Mutating a Minibinder Against Protein MOTHER of FT and TFL1-like

The target was Protein MOTHER of FT and TFL1-like isoform X1, from seed plants: MARSVEPLVVGRVIGDVLDMFTPASEFTVRYGTKQVTNGCDIKPSAAADKPHVQILGHPFSSNLYTLVMVDPDAPSPSEPRLREWLHWIVVDIPEGQDSTKGRELVAYMGPQPPTGIHRYILALFKQEGAMEGRIQVADARANFSTRRFAAQNRLGLPVAAVYFNSQKEPAAKKR

The starting binder was a 63-residue miniprotein with two helices: MSDEAQDQNQRRALRTIYPYLAPLKEMAKTDPGARRAYREMQREARINRREYAEFLRAWRARQ

Computed backbone of the complex, before any changes:
């Protein structure tokens, strides 16, 4: 099946960010005309604004989803002492719809890798119901734990995930 | 000579690095790995303490 987690294992997304899971849902992530596939390269300039994120399924189902975007390689892959850097959280996304129909808890911050090649993981979780009770997202993006956030909010294991690579673009030179 | 495009590139580069510097500096008080990461980010930003302070003042004044 095309929903294998093997690319996530090879890319160490399973391990560094997520536990092993069985894919149970599908979503698409698209920056402009480019659809994100596991391990693809996306330039920071192409990802400066939010991607289009569409959850596949029945558009009037009662199922709701949480989307999390993180960088485990911040500030650099050689010394990732800020792992994970939190880039985006959207909750209450209805099945069959896109992320604009959810509630943005942490504003999108596009990739800004200062050095080295960074992974950017988008993980999708199926909610047990509307996000209620204690939702605590620190105002700091540093040292976020996707695992701990999921556990604290009863999100369980992911139902889908995808990642891309990004690195600093060359600066324009003055002639 | 020093034109608007070059100044904007420098400000953009510092804004890219700035979010990481504050948490790394705090962690560096007790964590050698964070200290190494902080120094790496300073080298990437190519700023010294005075230039960084001047950048922050200028950036905040425009908010």
């Amino acid at each position: 099946m095309a929903r294998s987690v093997e690319p996530l294992v090879v890319g160490r997304v399973i391990g560094d960010v997520l536990d092993m899971f069985t894919p149970a849902s599908e979503f698409t992530v698209r920056y402009g005309t480019k659809q994100v596939t596991n391990g693809c390269d996306i330039k920071p300039s192409a990802a400066a604004d939010k991607p289009h994120v569409q959850i596949l399924g029945h558009p009037f189902s009662s199922n709701l989803y949480t989307l999390v975007m993180v960088d485990p390689d911040a500030p650099s892959p050689s010394e990732p002492r800020l792992r994970e850097w939190l880039h985006w959280i959207v909750v209450d996304i209805p099945e069959g719809q896109d992320s604009t129909k959810g509630r943005e808890l942490v504003a999108y911050m596009g990739p800004q890798p200062p050095t080295g090649i960074h992974r950017y993981i988008l993980a999708l979780f199926k909610q047990e119901g509307a996000m209620e009770g204690r939702i605590q997202v620190a105002d700091a993006r540093a040292n976020f734990s996707t695992r701990r956030f999921a556990a604290q909010n009863r999100l369980g294991l992911p139902v889908a995930a995808v990642y891309f690579n990004s690195q600093k673009e060359p600066a324009a030179k003055k002639r | 000579m020093s034109d608007e495009a070059q100044d904007q590139n420098q400000r953009r580069a510092l804004r890219t690095i700035y979010p990481y510097l504050a948490p790394l500096k705090e962690m560096a008080k007790t964590d050698p790995g964070a200290r190494r990461a902080y120094r790496e980010m300073q080298r990437e930003a190519r700023i010294n303490r005075r230039e960084y302070a001047e950048f922050l003042r200028a950036w905040r004044a425009r908010q």

The site consisted mostly of target loops. It included nonpolar residues (P75, L82, W85, P114), polar ones (S76, Q112, T115) and charged ones (E79, R81, K168, E169). All structures and effects described here were computed, not measured, and each outcome came from comparing predicted interfaces. Every design was made from the best sequence so far, called the parent sequence, and judged against it.

The first design, G33→Q, scored below the parent sequence. Binder G33, near the beginning of helix 2, only grazed target E79 and R81, and glutamine did no more. The contacts did not explain the loss, although glycine may suit the backbone so close to the turn between the helices.

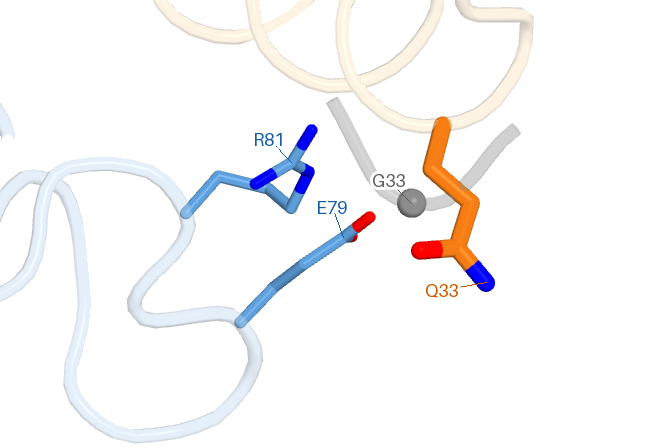
G33→Q beside target E79 and R81, with the old side chain in gray, the new one in orange and target residues in blue. Throughout, dashed lines are the polar contacts of just the one model drawn; the text counts only contacts that most of the models share.

Y20→K was predicted to destabilize the complex severely. From helix 1, the binder's tyrosine had rested against target P75, L82, W85 and P114, and with lysine the binder could not be placed with confidence. A flexible, charged chain is probably a poor substitute for a broad ring among such nonpolar neighbors.

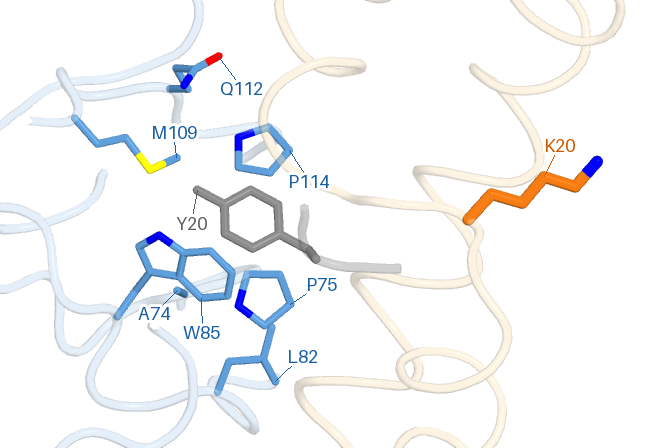
Y20→K laid onto the parent's pose, among target residues including P75, L82, W85 and P114.

Y20→Q also came out far behind in the prediction, again without a reliable binding arrangement. Glutamine is neutral, so charge alone could not account for both results. The likelier common cause was the loss of the ring and its nonpolar surface.

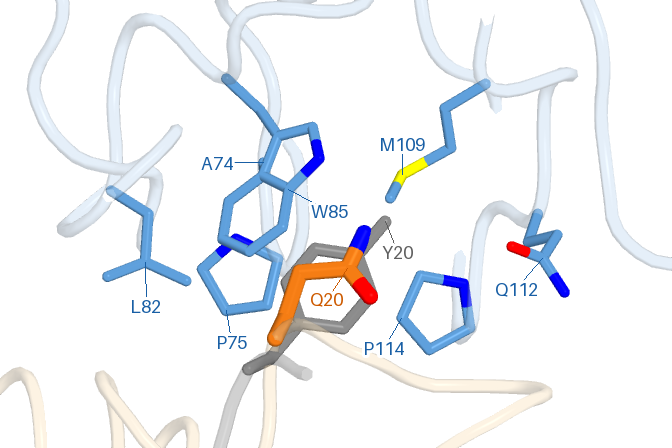
Y20→Q among target residues including P75, L82, W85 and P114.

For L24→K, the predicted effect was strongly negative. One helical turn beyond Y20, the binder's leucine had lain against target P75 and L82, whereas the lysine variant had no dependable placement. This suggested that the same nonpolar patch could not readily accept a charge here.

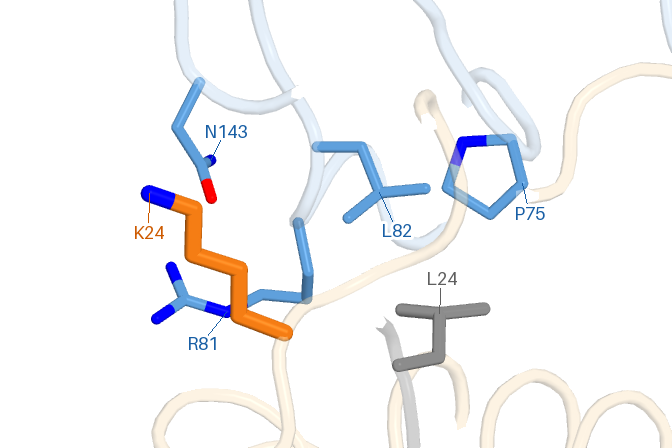
L24→K laid onto the parent's pose, near target P75, R81, L82 and N143.

R15→S was predicted to stabilize the complex. Arginine and serine alike only brushed target Q112 from helix 1. The gains appeared on helix 2, where binder N48 formed a hydrogen bond to target K168 and binder F55 met target A172. The benefit therefore seemed indirect, perhaps a small shift in how the binder sat. This design became the parent sequence.

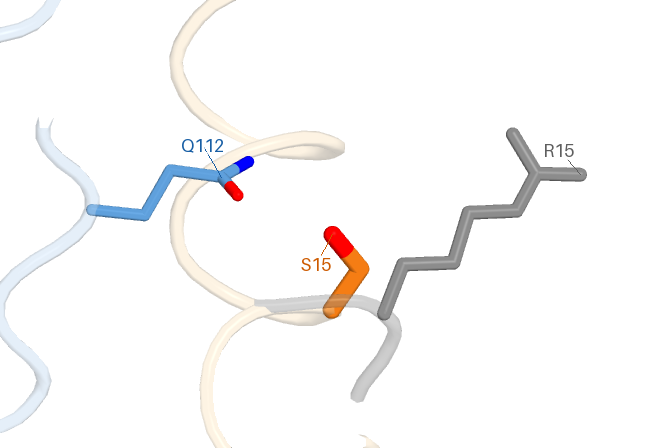
R15→S next to target Q112.

A37→L scored below the new parent sequence. The alanine on helix 2 had made only light contact with target P75, E79 and R81, and leucine pressed against all of them. However, binder L24 lost its contact with target P75, and binder E40 its hydrogen bond to target S76. An unfavorable approach of binder R36 to target R81 also disappeared. The larger side chain probably acted as a wedge, making its own contacts at its neighbors' expense.

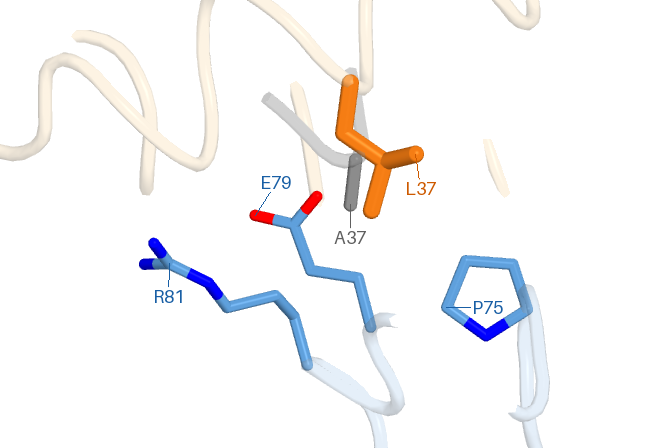
A37→L with target P75, E79 and R81.

The predicted effect of A13→E was negative. Neither alanine nor glutamate at this helix 1 position held a consistent contact with the target, so the contacts offered no explanation. The added negative charge may have been unwelcome, but no repelling partner was identified.

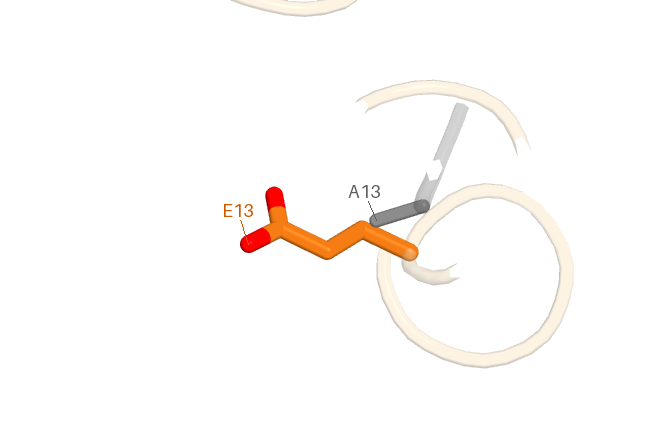
A13→E with the old binder laid onto the new pose and no target residue near enough to draw.

R36→L was predicted to destabilize the complex. The arginine on helix 2 had leaned on target E79 and formed a salt bridge with it, though it also lay near the like charge of target R81. Leucine kept no stable contact, and the interactions of binder N48 and F55 that had appeared with R15→S were lost too. The salt bridge was apparently worth more than the nearby repulsion cost.

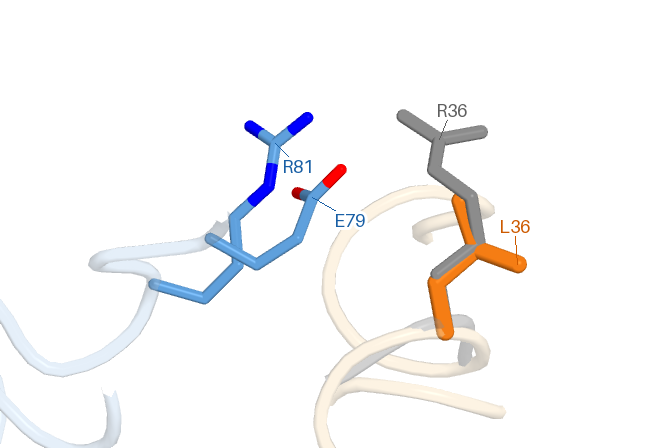
R36→L beside target E79 and R81.

M41→F came out far behind in the prediction. The methionine had reached from helix 2 to target P75 and P114, but with phenylalanine no trustworthy arrangement of the complex emerged. Both residues are hydrophobic, which pointed to shape: methionine can bend to fit against the prolines, where a rigid ring may not.

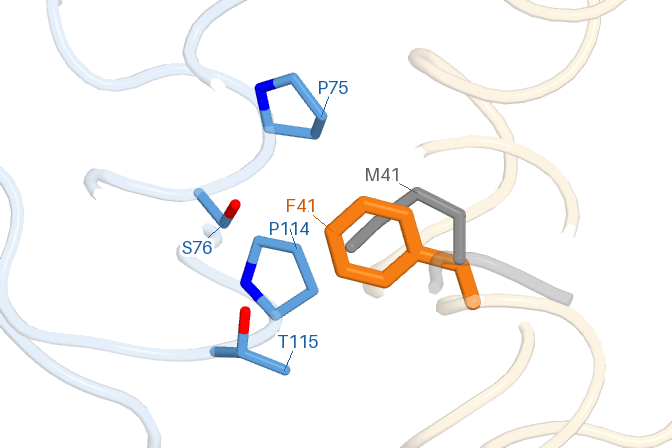
M41→F with target P75, S76, P114 and T115.

W59→R scored far above the parent sequence. Position 59, near the end of helix 2, had no lasting target contact with either side chain. The new interactions arose on helix 1, where binder N9 formed hydrogen bonds to target Q112 and E169, and binder R12 settled against target A48. Meanwhile, binder N48 lost its bond to target K168. Replacing a bulky aromatic with a soluble, helix-friendly residue may have altered the binder's modelled shape or placement, but the link was unclear. The mutation was carried forward along with R15→S.

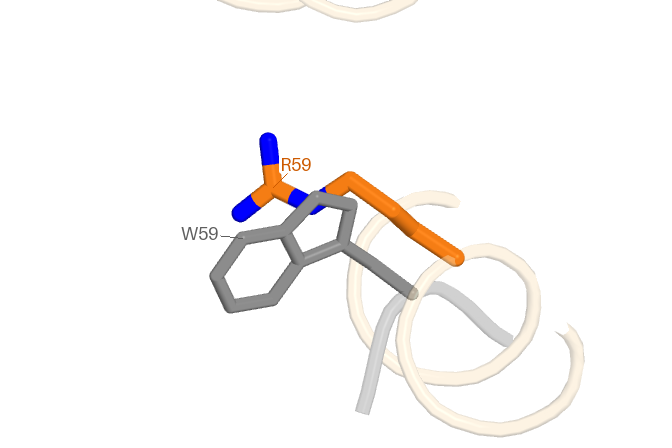
W59→R, with no target residue near enough to draw.

G33→E was predicted to destabilize the complex greatly. Unlike glycine, glutamate rested against target R81, but it brought a negative charge close to target E79. Binder A34 lost its contact with R81, and binder R36 no longer lay near that residue. Together with the glutamine result, this suggested that a long side chain fitted poorly here, and that charge repulsion added to the penalty.

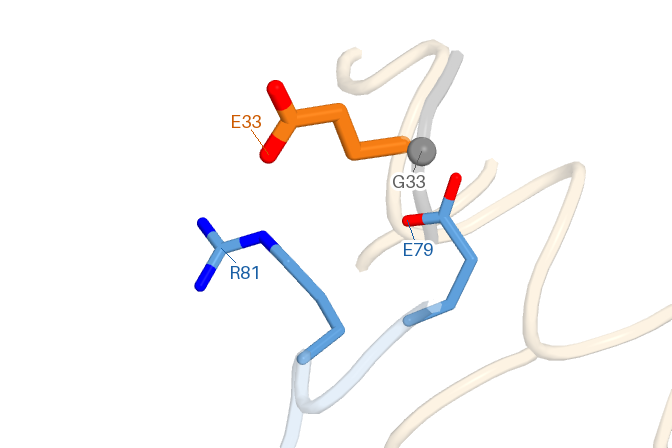
G33→E beside target E79 and R81.

E54→Q scored about level with the parent sequence and was not kept. Neither residue engaged the target consistently from this part of helix 2, so removing the charge apparently had little to disturb.

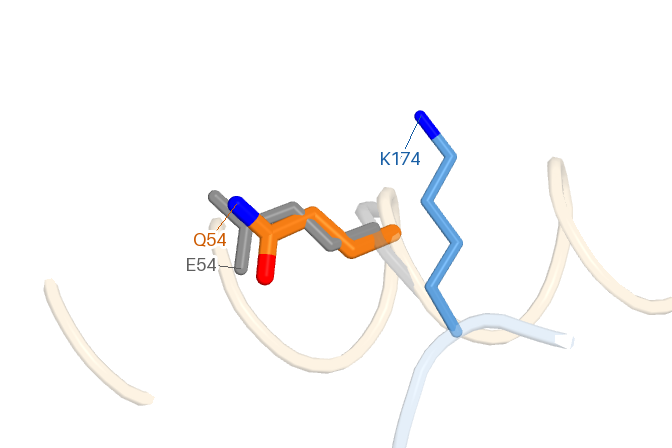
E54→Q with target K174.

E40→I likewise left the prediction essentially unchanged and was set aside. The glutamate on helix 2 had formed a hydrogen bond to target S76, whereas isoleucine only skimmed target S78, E79 and T115. That bond seemed dispensable, as is common when water can supply an equivalent partner.

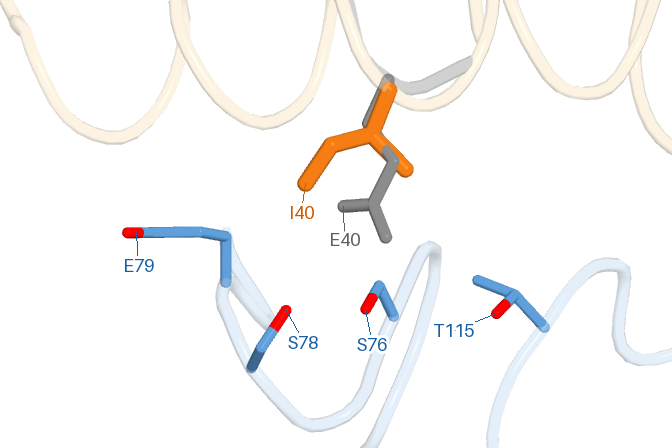
E40→I near target S76, S78, E79 and T115.

P19→Q came out ahead in the prediction. The proline in helix 1 had contacted target W85, and glutamine kept that contact while extending to target M109. Binder M1 also came to rest on target S45. The longer reach may have helped, as may restoring the backbone hydrogen bond that proline cannot donate within a helix. The mutation joined R15→S and W59→R in the parent sequence.

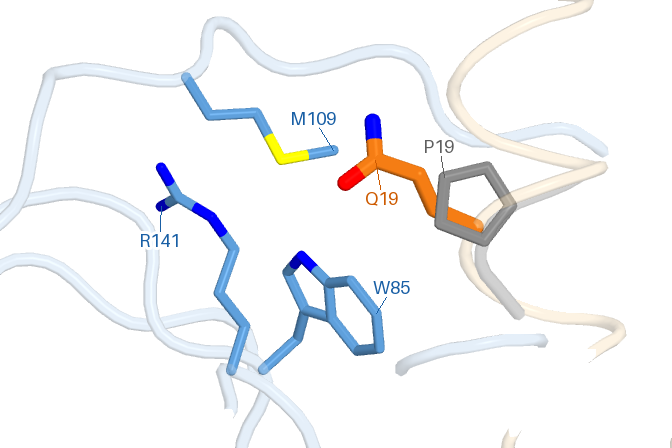
P19→Q with target W85, M109 and R141.

The predicted effect of M27→V was neutral, and the parent sequence was retained. Late in helix 1, methionine had lain along target R81, while the shorter valine merely grazed target N143. Binder P23 gained a contact with target W85, which may have offset the loss.

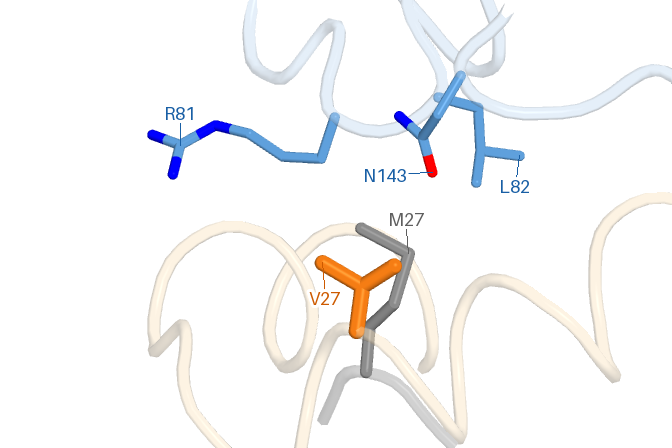
M27→V near target R81, L82 and N143.

A13→H scored about the same as the parent sequence and was not adopted. The alanine by now lightly touched target Q112. Histidine formed a hydrogen bond to Q112 and fitted against it, P114 and K168, while binder N48 regained its bond to target K168. These additions brought no net gain, perhaps because burying polar groups costs them their contact with water. Since histidine was tolerated, size alone was unlikely to explain the earlier glutamate result.

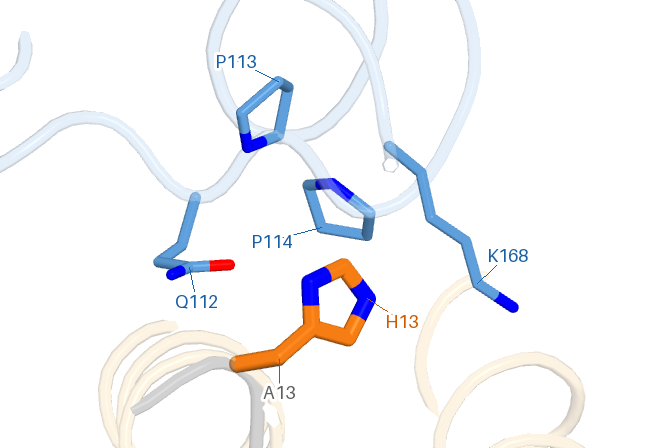
A13→H with target Q112, P113, P114 and K168.

L24→I came out even in the prediction, so the binder kept its leucine. Isoleucine preserved the contact with target L82 but gave up that with P75. Set beside the lysine result, this implied that nonpolar character mattered more here than exact shape.

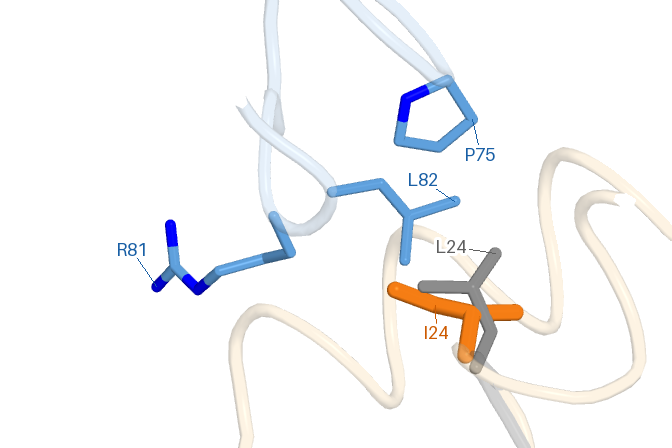
L24→I with target P75, R81 and L82.

P23→K had no appreciable predicted effect and was not carried forward. Lysine lay against target L82 and A142 just as the helix 1 proline had, probably using the nonpolar part of its chain. Binder A37 gained a contact with target E79, while binder N9 lost a backbone hydrogen bond to target Q112. Removing a helical proline was thus no guarantee of improvement.

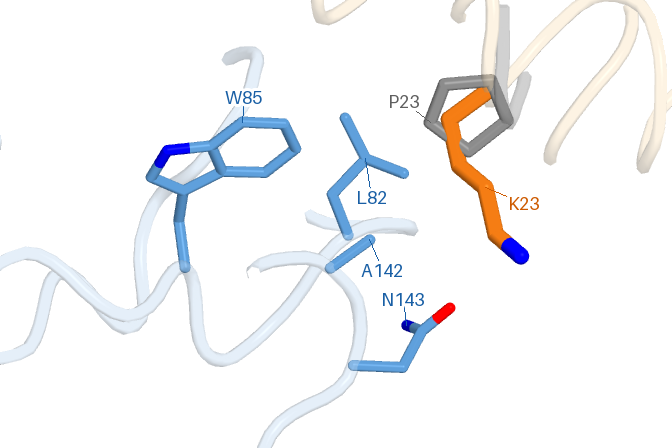
P23→K with target L82, W85, A142 and N143.

M1→P scored on a par with the parent sequence and was not kept. The binder's N-terminal methionine had rested on target S45, and proline made no persistent contact. The backbone hydrogen bond from binder N9 to target Q112 was again lost. Both interactions appeared to contribute little.

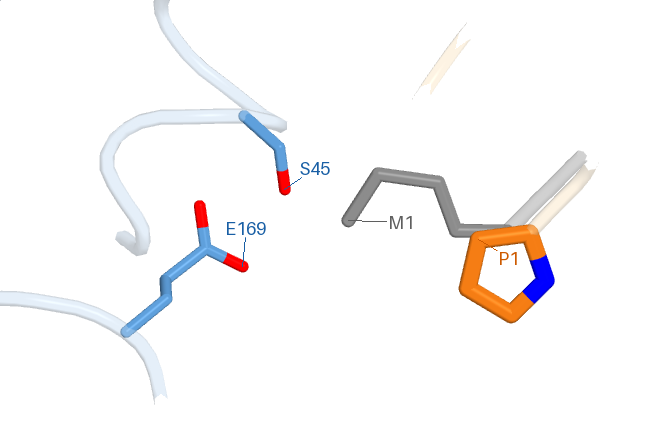
M1→P with target S45 and E169.

The best design was therefore R15→S + P19→Q + W59→R, which scored far above the starting binder and had a confidently predicted interface: MSDEAQDQNQRRALSTIYQYLAPLKEMAKTDPGARRAYREMQREARINRREYAEFLRARRARQ

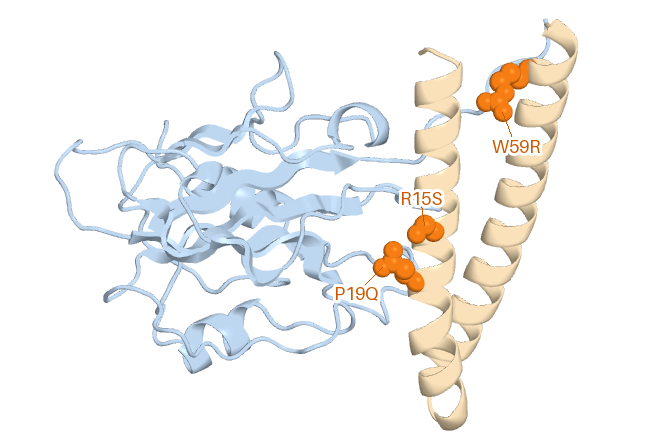
The final complex, with the target in pale blue, the binder in pale orange and side chains that differ from the start as orange spheres.

Against this target, the predictions favored a well-fitted nonpolar center covering target P75, L82, W85 and P114. On the binder, that meant the aromatic ring of Y20, an aliphatic leucine or isoleucine at position 24, and the flexible methionine at 41. The polar or charged replacements tried at 20 and 24, and the rigid ring at 41, were all heavily penalized.

Beside the target loop bearing E79 and R81, the predictions favored small residues at binder positions 33 and 37, and an arginine at 36 to pair with E79. Extra bulk at 33 or 37 was disfavored, as was an acidic residue at 33 or, on helix 1, at 13. Glutamine was preferred to proline at binder position 19, where it reached target W85 and M109. Binder N9 and R12 extended the final interface toward target Q112, E169 and A48, although neither was mutated to test its contribution.

Binder positions 1, 23, 27, 40 and 54 tolerated the substitutions tried, and additional contacts did not in themselves improve a design. The predictions also favored serine at 15 and especially arginine at 59, both with little or no direct target contact, so residues outside the interface deserved attention once the nonpolar center was in place.